Side-chain swaps in a nanobody against a HIT domain protein

The target is a HIT domain-containing protein from Pseudomonadota.

Target sequence: MPDAFDLDARLASDSHFVADGPLSQLRLIDDTRFPWLVLVPRLAGASEWLDLPGDAQRLLLAEINQAGRLLRASGRCDKINIGALGNIVRQLHVHVVARVEGDSAWPGPVWGWGSMQRFGNEARDARLAELREKLSWERT

Starting nanobody, numbered sequentially along the chain: EVQLVESGGGQVETGGSLRLSCQASGSISSILAMAWFRQRPGKEREFVATIFTESGVTTYGSSVKGRFTISRDNAKSTVYLQMNSLKPEDTAVYYCYAVLLDSESWGQGTQVTVSS

Co-folded model of the target and the binder:
């Protein structure tokens, strides 16, 4: 059997599945404070971007760009913030966050800022539906 | 520009096997990865498997749980999906997909029907 990908339990509990790309799961961070996506490459044991095969690195870049375009299409967005941290959750995941001048963390990063404000079920489902609809229309 | 043509779909009983094929043509040297997606009736399109062109690395969707295998014949520019231990839930249109850095290409799809 080929390598099996298991999503980290903390990523699973703190986010909701949006869609699969050819390399990564695209997930919505369960936080209403910021429009915040994460890409999780489906490669078992992957910890650092730089250790991925070159073709996978290039595909991850394409998926990051797609996530950024999705956020810009989905609401007000003055800047996109992109980061791969991993000090607590070691599984490789890349954050893509839409920022608005004056948002609650502006001009600082959202990582470690305040407390996560989780979606209620109805708001979560509506947000996921919107993201999936716009993702389909942004295919090139 | 890349064109993709799927074949190998059909009807099979639960527990059976099928092998899908996807042949790529056109600007195939720029393809980073080839993949299979599927769309079950009334559901959103769902990832099945990817194989990367240079590294040969593969990744699979959780729903196929070691039942499906993606492989490639570089000489024929063809990617295969071997589907074993098929279940009624695997009934879907299966799409071949090619990823380039700045673009993507989809096949027209091939129907797989798994009967009880």
């Amino acid at each position: 059997m080929p390598d099996a990908f298991d999503l980290d339990a903390r990523l699973a509990s703190d986010s909701h599945f949006v869609a699969d790309g050819p390399l990564s799961q695209l997930r919505l961070i369960d936080d209403t404070r910021f429009p915040w996506l994460v890409l999780v490459p489906r490669l078992a044991g992957a910890s650092e971007w730089l250790d991925l095969p070159g073709d996978a690195q290039r595909l991850l870049l394409a998926e990051i760009n797609q996530a950024g375009r999705l956020l810009r299409a989905s609401g007000r967005c003055d800047k996109i913030n992109i980061g791969a941290l991993g000090n607590i959750v070691r599984q490789l995941h890349v954050h893509v966050v839409a920022r608005v001048e004056g948002d609650s963390a502006w001009p600082g990063p959202v990582w470690g800022w305040g407390s996560m404000q989780r979606f209620g079920n109805e708001a979560r489902d509506a947000r996921l539906a919107e993201l999936r609809e716009k993702l389909s229309w942004e295919r090139t | 520009e890349v064109q993709l043509v799927e074949s190998g779909g059909g009807q099979v009983e639960t527990g059976g096997s099928l092998r899908l094929s996807c042949q790529a043509s056109g600007s195939i040297s720029s393809i980073l990865a080839m993949a299979w997606f599927r769309q079950r009736p009334g559901k959103e399109r769902e990832f099945v498997a990817t194989i990367f062109t240079e590294s040969g690395v593969t990744t699979y969707g959780s729903s196929v749980k070691g039942r499906f295998t993606i492989s490639r014949d570089n000489a024929k520019s063809t990617v295969y999906l071997q589907m074993n231990s098929l279940k009624p839930e695997d009934t879907a249109v299966y799409y071949c997909y090619a990823v380039l850095l700045d673009s993507e290409s989809w096949g027209q799809g091939t129907q797989v029907t798994v009967s009880s």

Nothing here is measured; every structure and every effect on binding is a prediction.

The first candidate is T59A, compared with the starting nanobody as the reference. In CDR2, T59 rests against the target's R42 and hydrogen-bonds to its backbone. The swap is predicted to weaken binding. Alanine still touches R42 but cannot make the hydrogen bond, and it may be too small to compensate through packing.

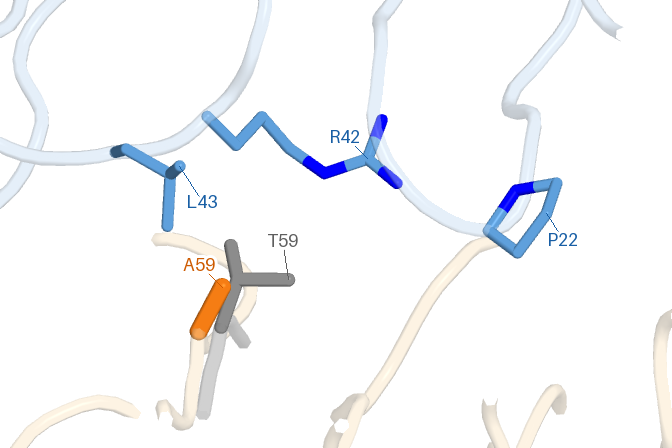
T59A near target P22, R42 and L43, with the old side chain gray, the new one orange and target residues blue. In every panel, a dashed line is a polar contact in that particular model; the text goes by what most predictions agree on, which may be fewer bonds.

Next comes A33K+E54D. A33 in CDR1 only grazes target L59, while E54 in CDR2 contacts target D55 and forms a salt bridge with target R58. This candidate is predicted to bind much more weakly. The aspartate keeps the salt bridge, and the lysine reaches the backbone of target P22 but brings a positive charge near target R42. The nanobody shifts, suggesting that the long, charged lysine fits badly, though either swap could contribute.

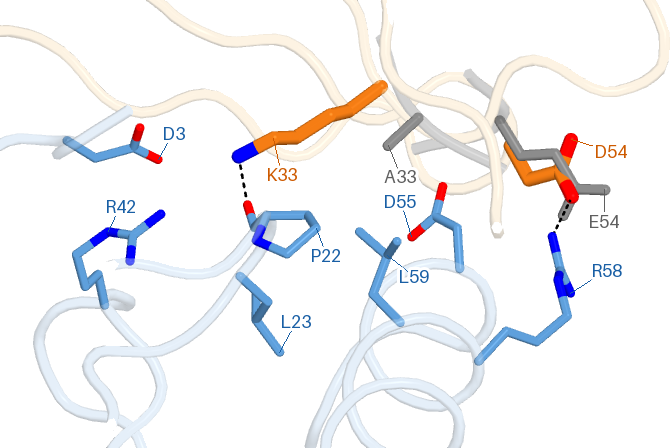
A33K+E54D near target P22, R42, D55, R58 and L59.

L101E alters a CDR3 leucine that makes only glancing contact with target R58 and A62. The result is a better predicted binder. Glutamate lies against R58 and forms a salt bridge with it, so an acid probably suits this charged neighbor better than a loosely placed hydrocarbon. L101E enters the reference.

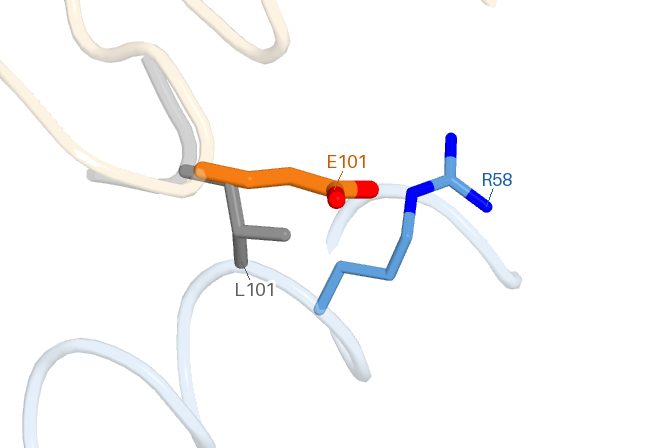
L101E beside target R58.

F52Y+S55K changes two CDR2 residues. F52 sits against target L23, D55, A56 and L59, while S55 touches target P53 and hydrogen-bonds to target D55 through both backbone and side chain. The pair is predicted to be highly damaging. No reliable bound arrangement emerges, so the cause is uncertain: the added hydroxyl may crowd a largely nonpolar patch, or lysine may be a poor substitute for the compact serine.

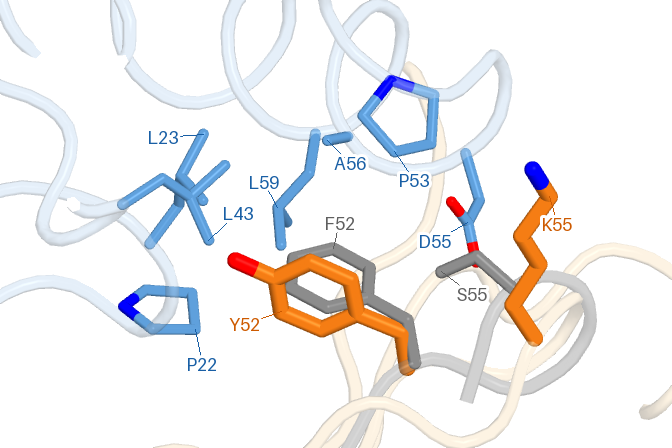
F52Y+S55K with target L23, P53, D55, A56 and L59.

F52L replaces the same phenylalanine, with its contacts to target L23, D55, A56 and L59. This swap is predicted to strengthen binding. Leucine gives up L23 but holds the others, and new framework contacts appear: F37 and R45 meet target W137, and E44 meets target R132. A smaller hydrophobic side chain may let the whole nanobody settle more closely. The reference now carries F52L+L101E.

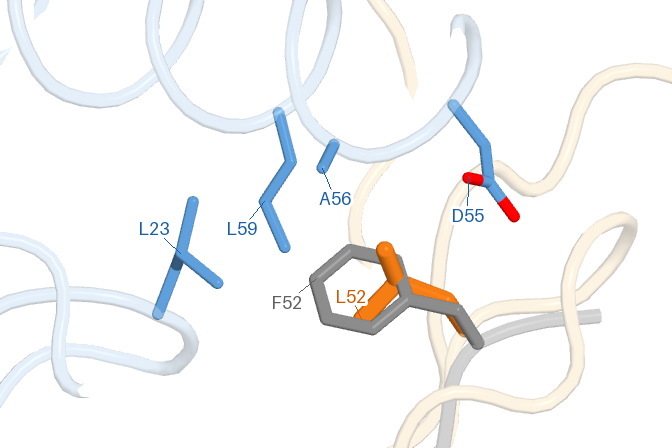
F52L among target L23, D55, A56 and L59.

In T50A+E54D, the CDR2 residue T50 starts out touching target P22 and hydrogen-bonding to its backbone, and E54 is paired with target R58. The candidate is a poorer predicted binder. Alanine retains the P22 contact without the hydrogen bond, while the shorter aspartate keeps its salt bridge but has its charge close to that of target D55. Either change could explain the decline.

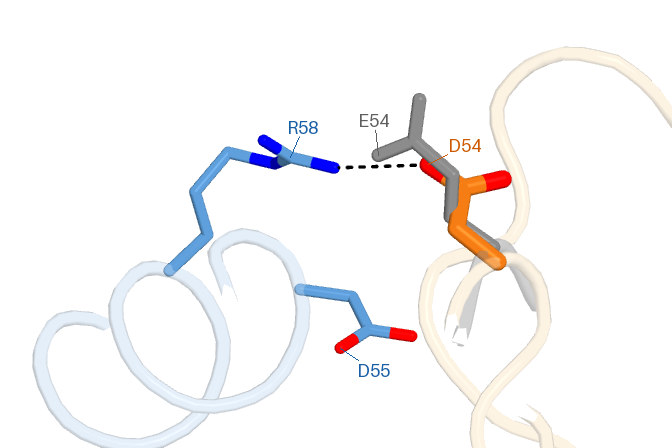
E54D, from T50A+E54D, beside target D55 and R58.

T50S removes only a methyl group from the threonine that meets target P22. The effect is predicted to be neutral. Serine preserves both the contact and the hydrogen bond, suggesting that the methyl is dispensable. The reference keeps T50.

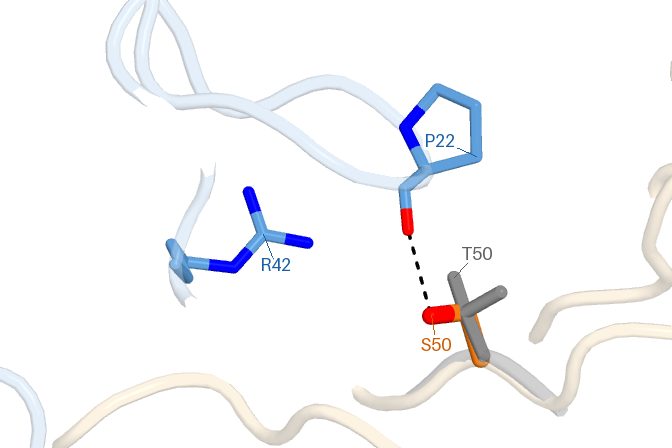
T50S near target P22 and R42.

V57I+T59V again involves CDR2, where V57 brushes target L43 and P53, and T59 touches and hydrogen-bonds to target R42. Together the swaps are predicted to be advantageous. The longer isoleucine packs against P53, and valine stays against R42 with no hydrogen bond. Elsewhere, A33 gains contact with target L59, although E101 loses its salt bridge. Better nonpolar packing is a plausible cause, and since valine is larger than the alanine tried earlier, bulk may stand in for the hydrogen bond at position 59. Both swaps join the reference, with their separate effects unknown.

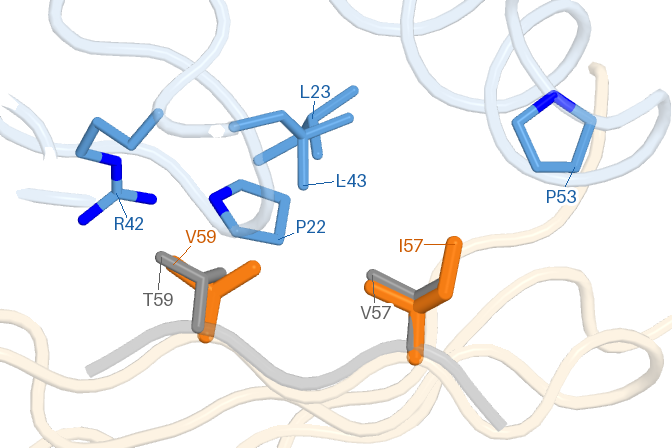
V57I+T59V with target P22, L23, R42, L43 and P53.

V59D puts an acid in place of the valine lying against target R42. The swap is predicted to be tolerated, with binding about unchanged. Aspartate forms a salt bridge with R42, which perhaps only repays the lost packing and the cost of drawing a charge out of water. V59 stays.

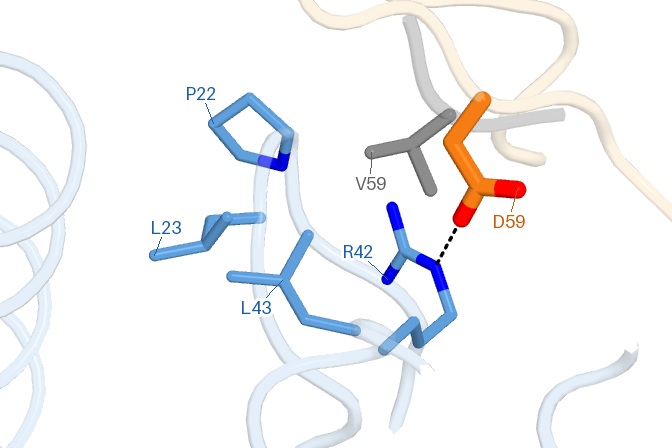
V59D near target P22, L23, R42 and L43.

The candidate T53Y+S55L changes T53, a CDR2 residue at the fringe of target D55, and S55, which hydrogen-bonds to that aspartate. Binding is predicted to weaken sharply. Tyrosine adds no firm contact. Leucine touches target P53 and keeps the backbone hydrogen bond, but has no hydroxyl to offer D55. Leaving that carboxylate without its partner is a likely cost, though the tyrosine may also matter.

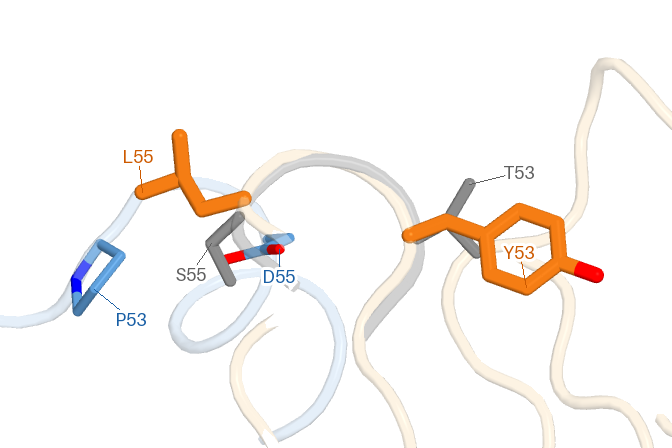
T53Y+S55L beside target P53 and D55.

A33M+G56Y enlarges two small residues: A33, which rests on target L59, and G56 in CDR2, which is marginally in contact with target D55. The combination is predicted to be strongly deleterious. Methionine reaches target P22 as well as L59, and tyrosine gains nothing. Meanwhile, framework R45 loses its hydrogen bonds to target E138 and R139. Extra bulk may prop the interface open, or the loop may need glycine's flexibility.

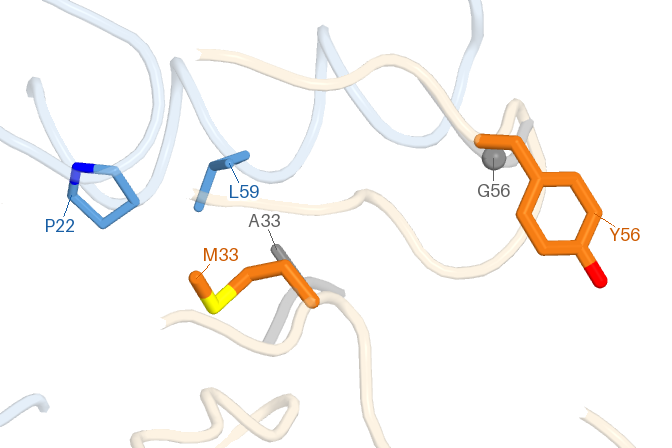
A33M+G56Y, with target P22 and L59.

With A33L+V59T, the residues replaced are the alanine against target L59 and the valine against target R42. This is a far poorer predicted binder. Leucine still touches target L59, and threonine hydrogen-bonds to the R42 backbone and contacts target F5. However, the nanobody moves, and framework F37 loses target G21 and W137. Threonine was present in earlier references, so crowding at position 33 is the likelier cause, though it is not isolated.

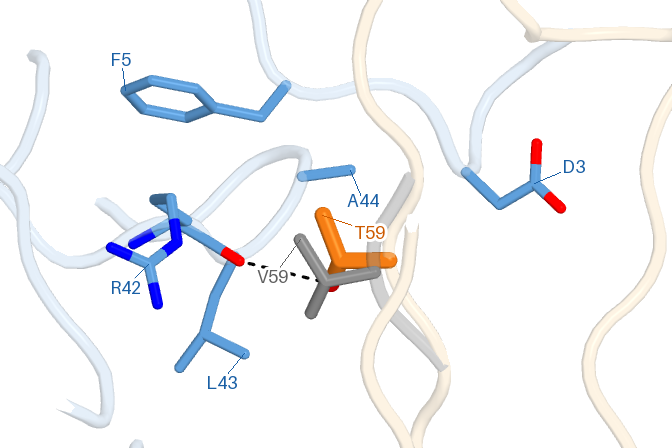
V59T, from A33L+V59T, near target F5, R42 and L43, with the old binder overlaid on the new pose.

S55N+E104S changes the serine bonded to target D55 and a CDR3 glutamate that hydrogen-bonds to target Q66 and S136. The candidate is predicted to bind far more weakly. Asparagine maintains the hydrogen bonds to D55, but the short serine at 104 loses those to Q66 and S136 and only skims target W137. Framework R45 also parts from target E138. This points to a need for glutamate's reach, without ruling out a cost from asparagine.

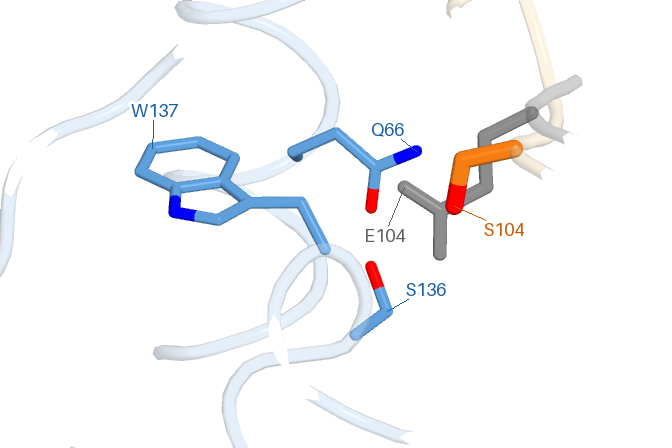
E104S, from S55N+E104S, near target Q66, S136 and W137.

L52D replaces the leucine seated against target D55, A56 and L59. It is predicted to be severely damaging, and the model finds no dependable placement for the nanobody. Aspartate would put a negative charge beside D55 and remove hydrophobic contact with A56 and L59, a likely explanation that the uncertain structure cannot confirm.

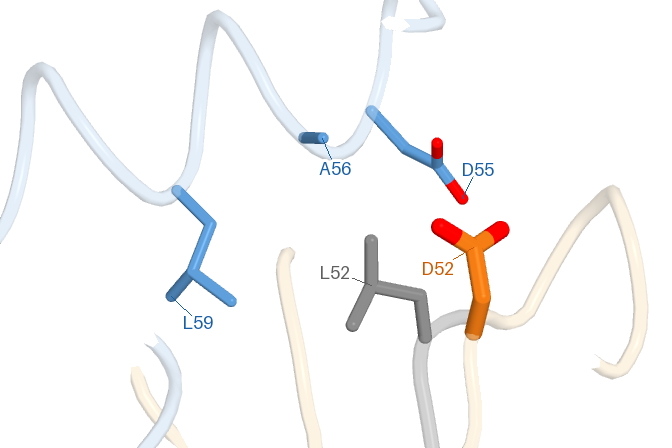
L52D overlaid on the earlier design's pose, with target D55, A56 and L59.

L52V+Y97T shortens that same leucine along with Y97, a CDR3 tyrosine that lies on target P22 and hydrogen-bonds to target W137. The pair is predicted to weaken binding greatly. Valine touches D55 but no longer A56 or L59, and threonine has no lasting contact with the target. Both side chains appear too short, and the loss cannot be divided between them.

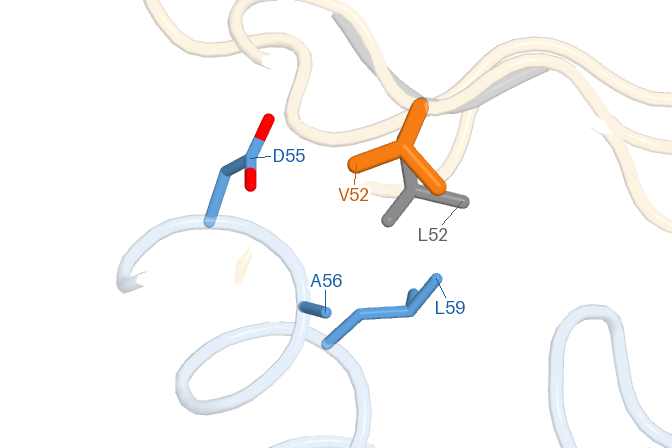
L52V, from L52V+Y97T, with target D55, A56 and L59.

L100T concerns a CDR3 leucine that scarcely meets target A62. The swap is predicted to be deleterious. Threonine makes no stable target contact; E101 regains its salt bridge to target R58, while A33 loses target L59 and framework W106 loses target S136. These contacts do not clearly explain the result, and the leucine may help shape the loop.

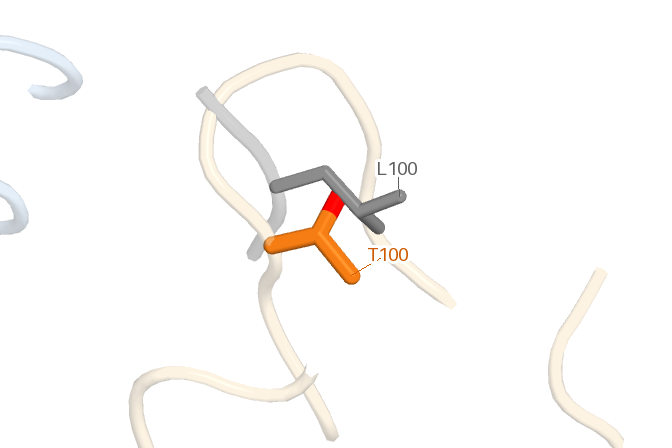
L100T, with no target residue close enough to be drawn.

I57F places an aromatic ring where isoleucine packs against target P53. The result is a much poorer predicted binder. Phenylalanine contacts target L43 instead, and the framework loses the contacts of F37 with target W137 and of R45 with the backbone of target E138. The ring probably cannot fit where isoleucine does and disturbs how the nanobody sits.

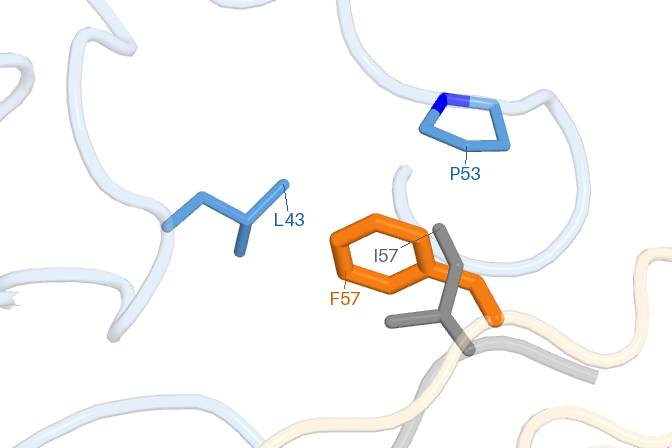
I57F near target L43 and P53.

The best design overall is the reference carrying F52L+V57I+T59V+L101E. It is predicted to bind much more tightly than the starting nanobody, with a confidently modelled interface.

Final sequence: EVQLVESGGGQVETGGSLRLSCQASGSISSILAMAWFRQRPGKEREFVATILTESGITVYGSSVKGRFTISRDNAKSTVYLQMNSLKPEDTAVYYCYAVLEDSESWGQGTQVTVSS

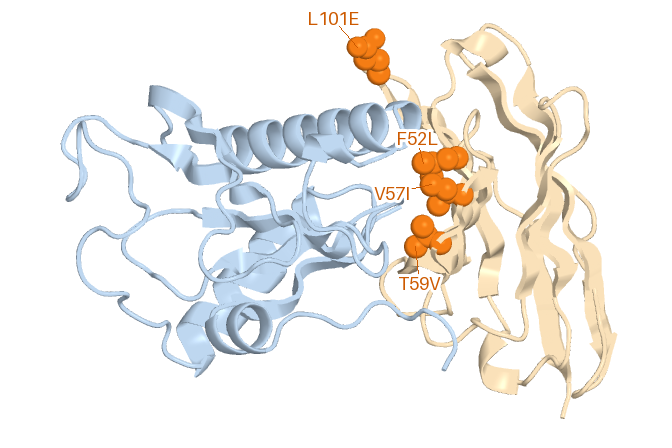
The whole final complex, with the target pale blue, the binder pale orange and the side chains that differ from the start as orange spheres.

Against this target, the predictions favor moderately sized hydrophobic side chains in CDR2, supported by well-placed hydrogen bonds. Leucine suits binder position 52, against target A56 and L59, and isoleucine suits position 57, against target P53. Position 59, facing target R42, takes valine or aspartate about equally well. Threonine or serine at 50 bonds to the backbone of target P22, while S55 and E54 engage target D55 and R58. Glutamate at 101 is favored when introduced, although its salt bridge does not persist in the final model.

The predictions also favor preserving the contacts around the target's C-terminal stretch, S136 to T140, made by Y97 and E104 in CDR3 and by F37, R45 and W106 in the framework. Framework F47 and CDR3 V99 help cover target P22. The swaps to avoid are an acid at binder position 52, phenylalanine at 57, alanine at 59 and threonine at 100. Enlarging A33, replacing S55 and shortening E54, Y97 or E104 also look unfavorable, though that evidence comes only from paired swaps.